# Reshaping a nanobody against a helical face of PhoU

The surface covered by this nanobody lay across the helices of PhoU, a phosphate-specific transport system accessory protein from Methylococcus. It combined leucines, threonines and a tyrosine with many acidic side chains. All structures and binding outcomes described here were computed, and none came from an assay.

Target sequence: MNQVTEGHSIRRYDGELRELHYKVLEMGTLVLTQVKEAVRSLKTGDVSLAAEIIEEDDQVDDLEVEADTEVVAQFARRCPKGSDLRLVMALSKAITDLERVGDEAVKIASCVERLYAVPADYPAEVPRNQVLVLADLVVKRFESALRIVDSWEAEQAQQFIASQREVSERFQQTLGGLMDNGGSDAGGANRAVNLVLVLKALERIACHAENLAEYVIYQAMGLVIRHHAV

Starting nanobody: QVQLQESGGGLVQAGGSLRLSCAVSGIRFEPYFFYWYRQAPGKQRELVAIILLVDLIRYADSAKGRFTISRDNTKNTVYLQMDNLKPEDTAVYYCNARRLGDDYWGQGTQVTVSS

The predicted pose of the binder on its target:
Amino acid sequence: MNQVTEGHSIRRYDGELRELHYKVLEMGTLVLTQVKEAVRSLKTGDVSLAAEIIEEDDQVDDLEVEADTEVVAQFARRCPKGSDLRLVMALSKAITDLERVGDEAVKIASCVERLYAVPADYPAEVPRNQVLVLADLVVKRFESALRIVDSWEAEQAQQFIASQREVSERFQQTLGGLMDNGGSDAGGANRAVNLVLVLKALERIACHAENLAEYVIYQAMGLVIRHHAV
Amino acid sequence: QVQLQESGGGLVQAGGSLRLSCAVSGIRFEPYFFYWYRQAPGKQRELVAIILLVDLIRYADSAKGRFTISRDNTKNTVYLQMDNLKPEDTAVYYCNARRLGDDYWGQGTQVTVSS
């Protein structure tokens, strides 16, 4: 279905801007699979999967370099102006946020390796499941942010950002639940620290997802306000 | 062992429809991206469709509006619904699974569209 906006739909851009946009979506979807597999490794205790995720980070970094190279090529070939310049800048910022989400997936995988290194450190089922429920929410939010990058529609991005308070409340509830856990606190600092580190990585992923939506809003609305020299 | 098994090809009249399937085994299905390619006799293999997620999809210009790619993560299967087929759609259609350095191909299935 054709979407009519004030002439700023990404689907109306020329072929080279569409290719940059696709490269960013490809990178984002790869990073989404890294996050999903990191969460799966926590759910199943699969240390081999966690190790794979850590090793794959170099390939995500390579994809970032490839996408950045295309951004530079857009500047060199096209000399983009106005809304096209804002789009290239927004996509360039998105690449950085996506790489940082990949880093957070690696942090989650590293926590899984520590949690499942010895049976005495295995996470108790209740605290692990509390974290996994939040992880599912965060995966769904990051996936929704990628759909917003795909559609490039400011209305969708605004609705996404409006729901951020509810997400923040879910993080606080999960942290509170981990603190109130009556079954595993005597079991060791290793479990507690690593579950909190997973929670923090998930929180950062949600923040990066929100940043992606913000880039769409700023590009689409043309809000680049420059102060005169003071 | 990784296997991509295409099926659903055959002979069809112009204007007809076919549904190709690609059954995947030997890998974790969900983290892979899936592609359909086709190769007509004497021509280079060309991309037809890409599916990154259930709803993140890209089509070649020749396929837009006529073909629909989909994936079912519970059945480990990728589909290509081909409608309003034309003689120029005659080719061997290949399923391709990619993830970073992994690049797996099916054997292909023949689609023949008669005038």

Residues are numbered sequentially along each chain, without an antibody numbering scheme. Changes always refer to the binder, and each variant was built on the best design so far and compared with it.

## L52F/D55Y

In the binder's CDR2, Leu52 rested against the target's Thr29, while Asp55 formed a salt bridge with its Arg147 but lay near the like-charged Glu143. With L52F/D55Y, the binder was expected to bind less tightly. No reliable binding arrangement emerged. Two aromatic rings may have crowded the loop, and the starting design was kept.

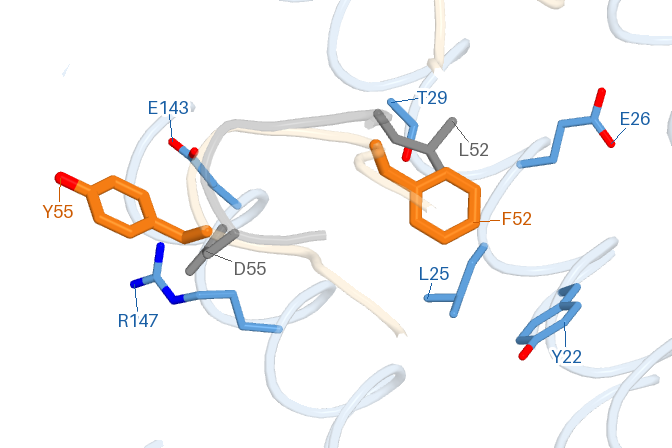
L52F/D55Y near target Thr29, Glu143 and Arg147, with old side chains gray, new ones orange and target residues blue. Here and below, any dashes link polar atoms that lie close in one sampled model; the text counts only contacts that most of the models share.

## R28S/L53V

Arg28 in CDR1 paired with the target's Glu37 and Glu52, and Leu53 in CDR2 touched its Thr29, Leu32 and Glu143. Predicted binding deteriorated sharply with R28S/L53V, and the binder's position became uncertain. Serine could not replace the salt bridges and valine had less reach, so either change might have been responsible.

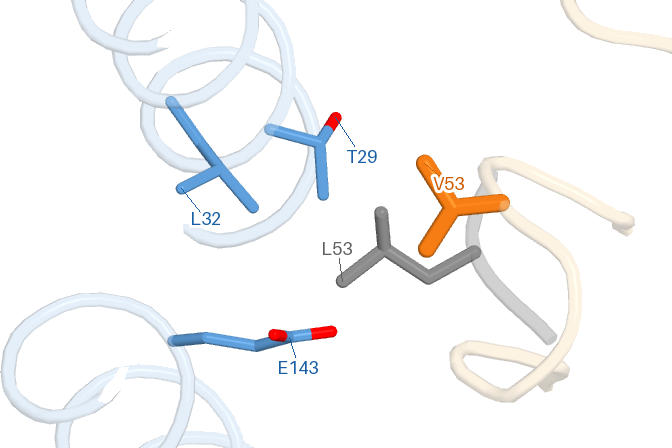
L53V beside target Thr29, Leu32 and Glu143.

## P31N/F33Y

Both positions lay in CDR1, with Pro31 against the target's Glu37 and Phe33 on its Thr29 and Leu30. Once P31N/F33Y was made, the modelled interaction was severely undermined. Tyrosine may have pushed a hydroxyl into a tight, partly nonpolar space, but there was no dependable structure in which to check this.

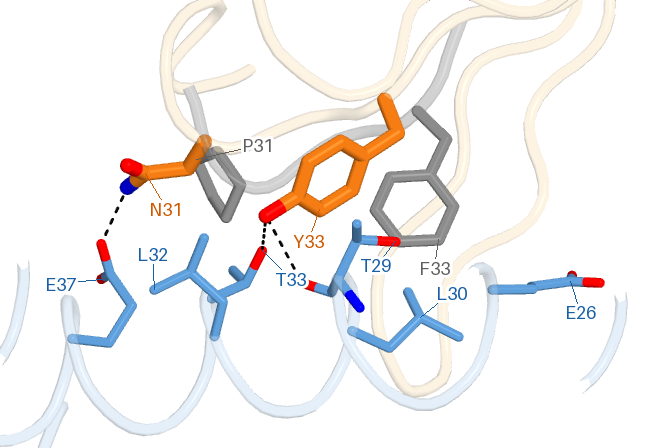
P31N/F33Y near target Thr29, Leu30, Thr33 and Glu37.

## D55S/R58H/R99Y

In CDR2, Asp55 paired with the target's Arg147 and Arg58 lay against its Tyr22. Arg99 in CDR3 hydrogen-bonded to the target's Thr33 and formed a salt bridge with Glu56. With D55S/R58H/R99Y, the binder was expected to bind far less tightly, and it found no convincing placement. Removing two arginines plausibly made it a poorer match for an acidic surface.

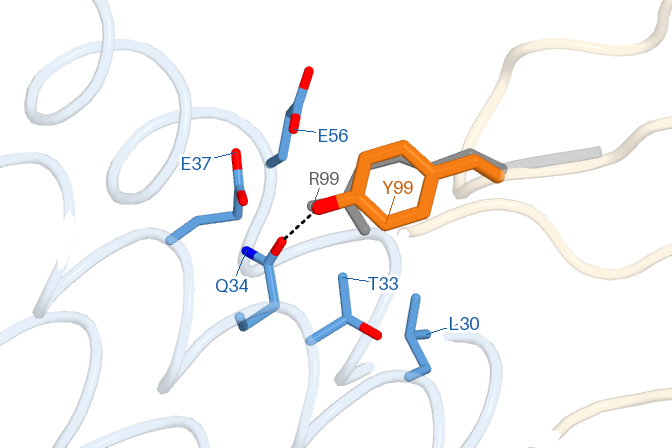
R99Y near target Thr33, Glu37 and Glu56.

## I50T/R98L

Ile50 in CDR2 leaned on the target's Tyr22, whereas Arg98 in CDR3 had no lasting contact with the target. Computed binding fell steeply with I50T/R98L, leaving the complex poorly defined. Threonine offered the tyrosine ring less nonpolar surface, though losing Arg98 could also have altered the loop's shape or the binder's overall charge.

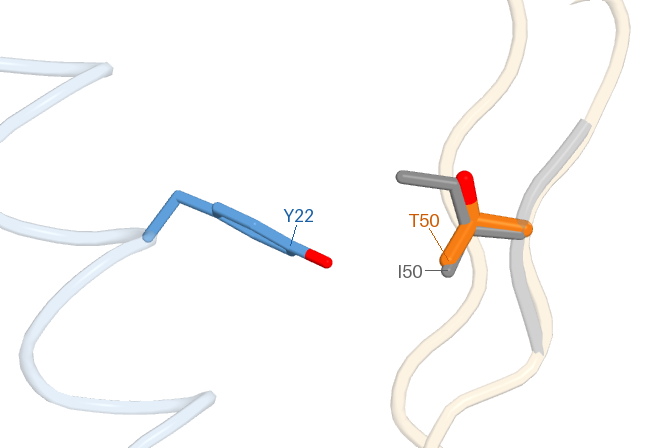
I50T beside target Tyr22, with the variant laid onto the earlier design's pose.

## L52T/R58I

These CDR2 changes replaced Leu52, on the target's Thr29, and Arg58, on its Tyr22. Once L52T/R58I was made, the predicted interaction was greatly weakened, with no trustworthy arrangement of the chains. Both new side chains were shorter and branched next to the backbone, and they may have failed to reach the helix.

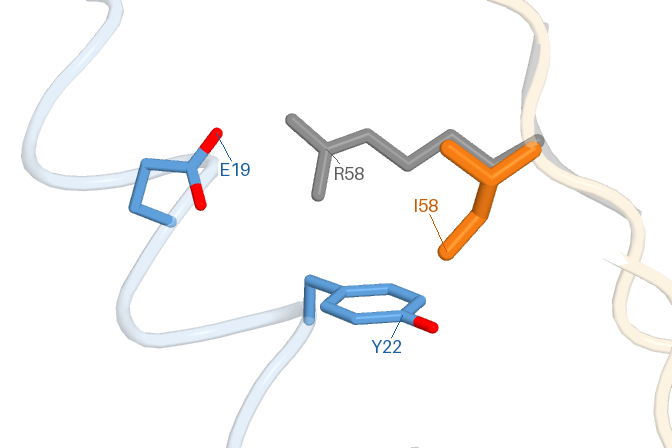
R58I near target Glu19 and Tyr22, with the variant superimposed on the earlier design's pose.

## R28K/L52I

Arg28 bridged the target's Glu37 and Glu52, and Leu52 touched its Thr29. With R28K/L52I, the binder was expected to bind much less tightly, and its placement was unresolved. Since charge and hydrophobicity were preserved, shape probably mattered: lysine lacks arginine's broad hydrogen-bonding group, and isoleucine branches earlier than leucine. The starting design remained the best so far.

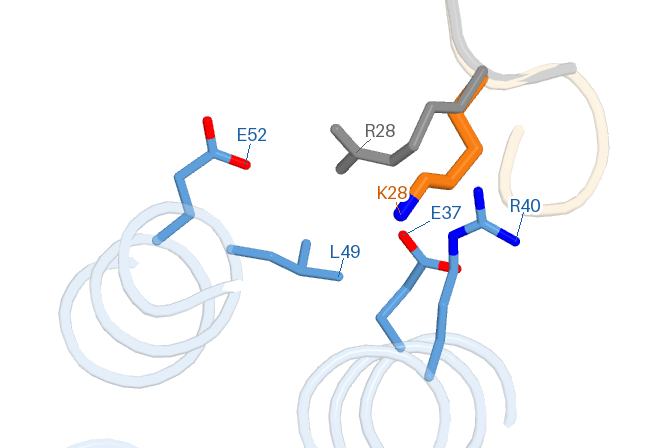
R28K near target Glu37, Arg40 and Glu52, with the variant laid onto the earlier design's pose.

## L53P/L100F/G101R

Leu53 touched the target's Thr29, Leu32 and Glu143. In CDR3, Leu100 lay on the target's Leu30, Glu56 and Gln59, and the backbone of Gly101 hydrogen-bonded to that glutamine. Predicted binding improved greatly with L53P/L100F/G101R, which became the best design so far.

Phe100 kept the leucine's partners and also reached the target's Gln34, Val60 and Leu63. Arg101 retained the backbone bond, lay along Gln59 and added a salt bridge to the target's Asp58. Pro53 settled on the target's Thr29 and Thr33, while the binder's Val54 met Glu143. Fuller packing, complementary charge and a stiffer CDR2 could all have contributed.

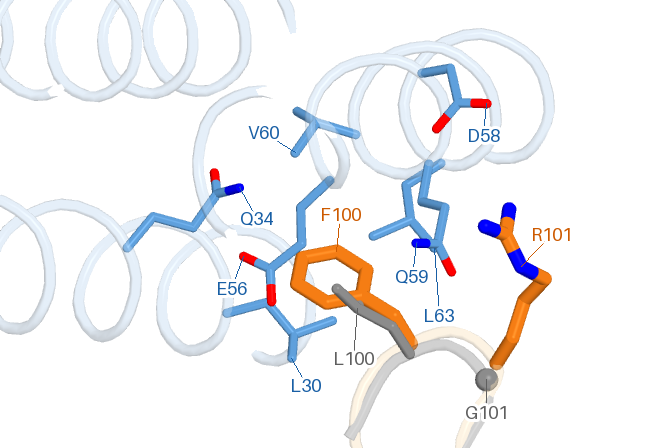
L100F/G101R among target Leu30, Gln34, Asp58, Gln59, Val60 and Leu63.

## D55S/L56V

By now the binder's Asp55 had no persistent partner, while its CDR2 neighbor Leu56 touched the target's Asp150. Once D55S/L56V was made, the modelled interaction was essentially preserved. Ser55 also stayed unengaged, and Val56 only grazed Asp150, suggesting that neither original side chain was crucial here. The variant was not carried forward.

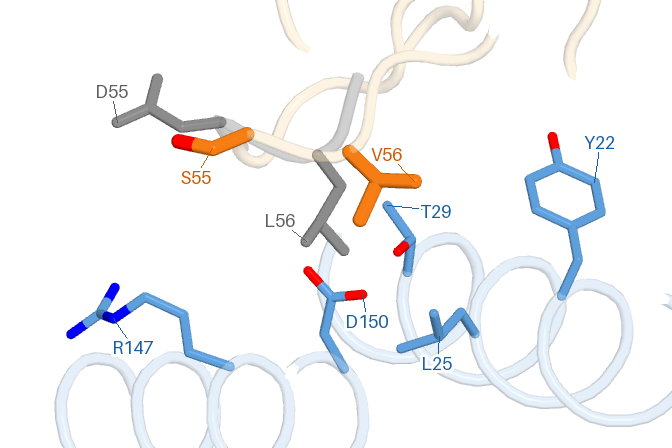
D55S/L56V near target Leu25, Arg147 and Asp150.

## F33D/R58Y/R101G

Phe33 covered the target's Glu26, Thr29 and Leu30, Arg58 rested on its Tyr22, and Arg101 engaged its Asp58 and Gln59. With F33D/R58Y/R101G, the binder was expected to bind far less tightly, and no credible complex formed. Placing a carboxylate near Glu26 while removing two positive charges probably worked against this acidic face.

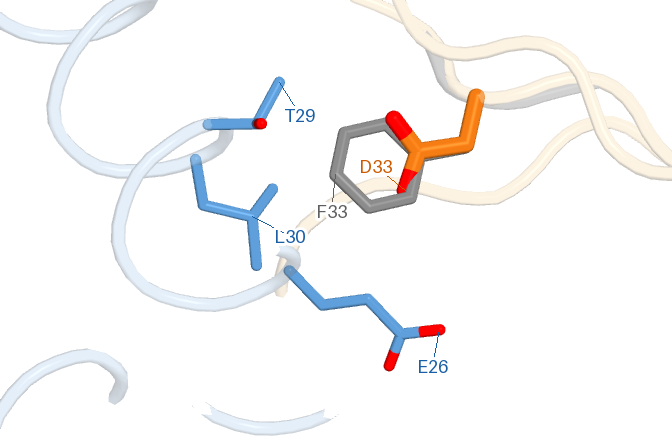
F33D near target Glu26, Thr29 and Leu30, with the variant superimposed on the earlier design's pose.

## F33W/L52Y/R101L

Phe33 and Leu52 both met the target around Thr29, while Arg101 held its Asp58 and Gln59. Computed binding deteriorated markedly with F33W/L52Y/R101L, and the binding geometry was uncertain. Two enlarged side chains may have competed for the same stretch of helix, and leucine could not supply the salt bridge.

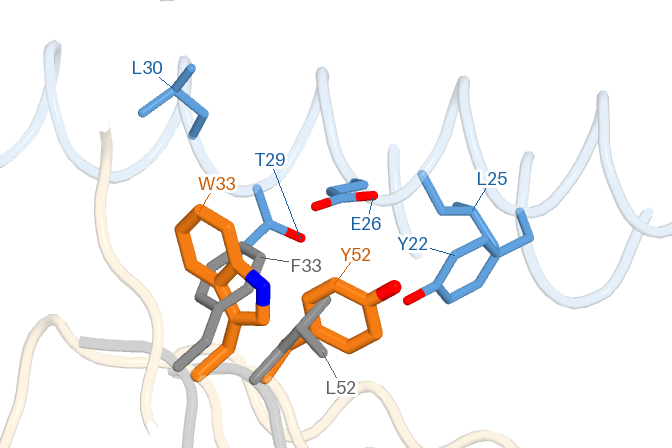
F33W/L52Y near target Leu25, Glu26, Thr29 and Leu30.

## P31S/L56I

Pro31 lay against the target's Thr33 and Glu37, and Leu56 against its Asp150. Once P31S/L56I was made, the predicted interaction was strengthened, and both changes were carried forward. Ser31 stayed on Thr33 and gained a hydrogen bond to Glu37. Ile56 kept Asp150 and also reached the target's Leu25. The added polar bond, the nonpolar contact or both could explain the gain.

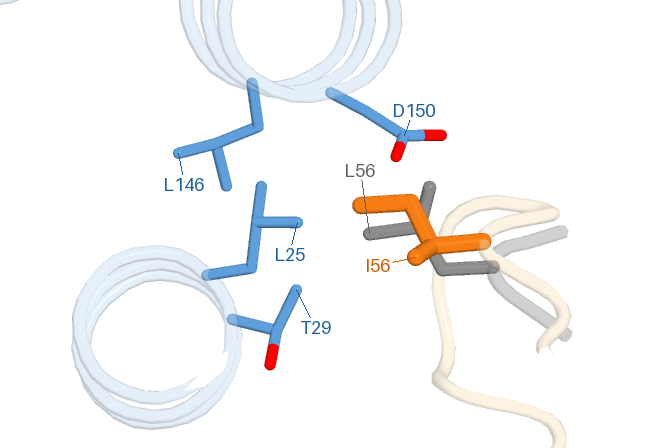
L56I beside target Leu25, Leu146 and Asp150.

## F33A/V54I

Phe33 still covered the target's Glu26, Thr29 and Leu30, while Val54 in CDR2 touched its Glu143. With F33A/V54I, the binder was expected to bind more tightly, and this became the best design so far.

Ala33 made no regular contact, but Ile54 packed against the target's Thr29, Leu32, Glu143 and Arg147, with a backbone hydrogen bond to that arginine. The binder's unchanged Leu52 gained the target's Leu25 and Glu26. Removing the ring may have let CDR2 sit closer, although the longer isoleucine might alone account for the improvement.

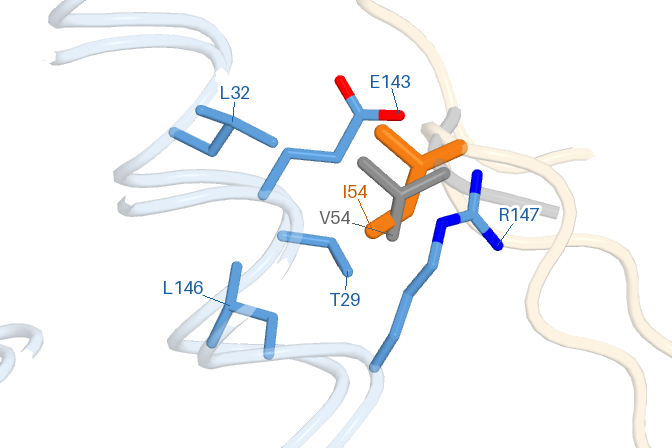
V54I among target Thr29, Leu32, Glu143 and Arg147.

## S31R/I50F

Ser31 touched the target's Thr33 and hydrogen-bonded to its Glu37, and Ile50 rested on its Tyr22. Predicted binding held about steady with S31R/I50F, which was not adopted.

Phe50 stayed on Tyr22, and Arg31 formed salt bridges with the target's Glu37, Glu52 and Glu56. The binder's Tyr35 and Arg58 also gained contacts, but its Arg28 lost the target's Glu37 and Leu49. The new arginine seemed partly to take over an existing role.

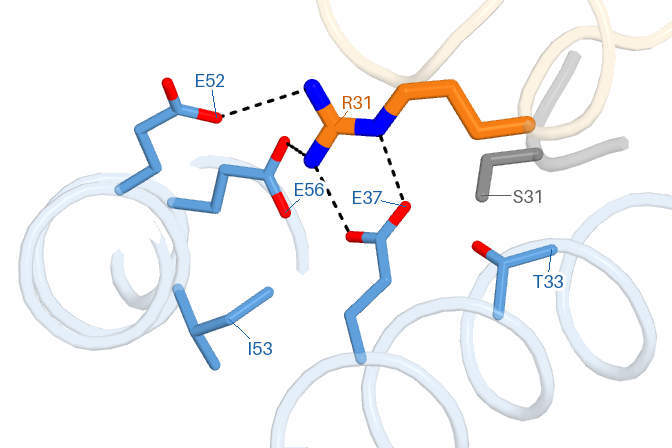
S31R near target Glu37, Glu52 and Glu56.

## S31P/R101G

These changes restored two starting residues. Ser31 had bonded to the target's Glu37, and Arg101 by now paired with both its Asp58 and Asp62 while lying along Gln59. Once S31P/R101G was made, the modelled interaction was weakened, and the variant was set aside.

Pro31 touched only Thr33, and Gly101 kept only the backbone bond to Gln59. The binder's Arg28 and Leu52 also lost some packing. Together these losses apparently outweighed gains such as a salt bridge from the binder's Glu30 to the target's Lys36.

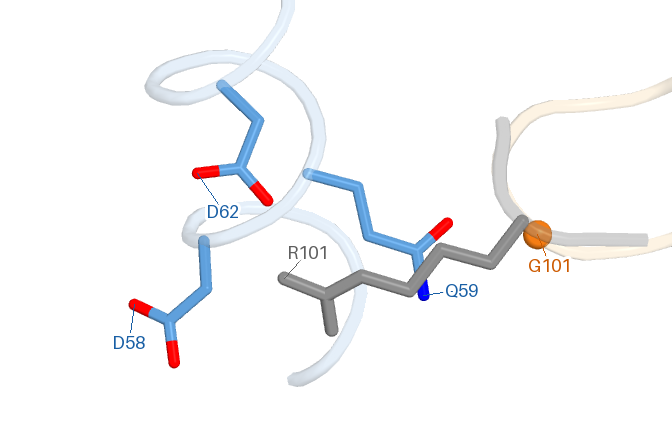
R101G beside target Asp58, Gln59 and Asp62.

## E30N/R58K/R101Q

Glu30 in CDR1 only brushed the target's Thr33. Arg58 now paired with the target's Asp150, and Arg101 engaged its Asp58, Asp62 and Gln59. With E30N/R58K/R101Q, the binder was expected to bind about as tightly, so the best design so far was retained.

Asn30 remained marginal, while Lys58 kept the salt bridge and touched the target's Tyr22. Gln101 still lay on Gln59 but lost the salt bridges and backbone bond. Removing Glu30's negative charge, or a new pairing of the binder's Arg28 with the target's Glu56, may have compensated.

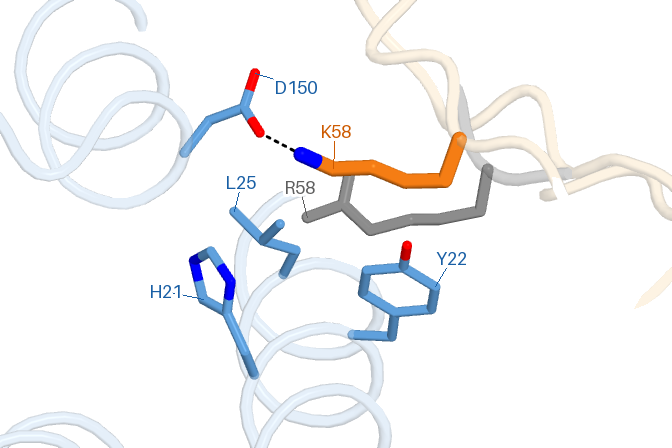
R58K near target Tyr22 and Asp150.

## What the target wanted from a binder

The best design overall carried P31S/F33A/L53P/V54I/L56I/L100F/G101R. It had a confidently modelled interface and was predicted to bind far better than the starting nanobody.

Final nanobody: QVQLQESGGGLVQAGGSLRLSCAVSGIRFESYAFYWYRQAPGKQRELVAIILPIDIIRYADSAKGRFTISRDNTKNTVYLQMDNLKPEDTAVYYCNARRFRDDYWGQGTQVTVSS

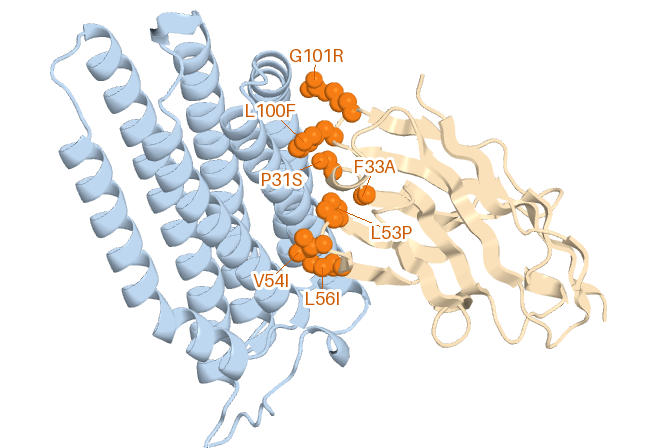
The final complex, with the target pale blue, the binder pale orange and side chains that differ from the start as orange spheres.

The predictions favored closely fitted nonpolar side chains on the binder. Leu52, Pro53, Ile54 and Ile56 covered the target from Leu25 to Thr33 and across to Glu143, Arg147 and Asp150. Phe100 spread over the target's Leu30, Val60 and Leu63, while isoleucine or phenylalanine at position 50 suited its Tyr22.

Around this packing, they favored partners for the target's acids: Arg28 for Glu37 and Glu52, Ser31 for Glu37, Arg99 for Glu56, and arginine or lysine at 58 for Asp150. Arg101 suited the target's Asp58 and Asp62, although glutamine was tolerated there alongside other changes.

The predictions disfavored variants that replaced Arg28, Leu52 or Arg99, removed the charge at 58, or put tyrosine, tryptophan or aspartate at 33, where alanine sufficed. Because every variant combined changes, these preferences were inferences from groups of residues, and no single change was shown to be decisive.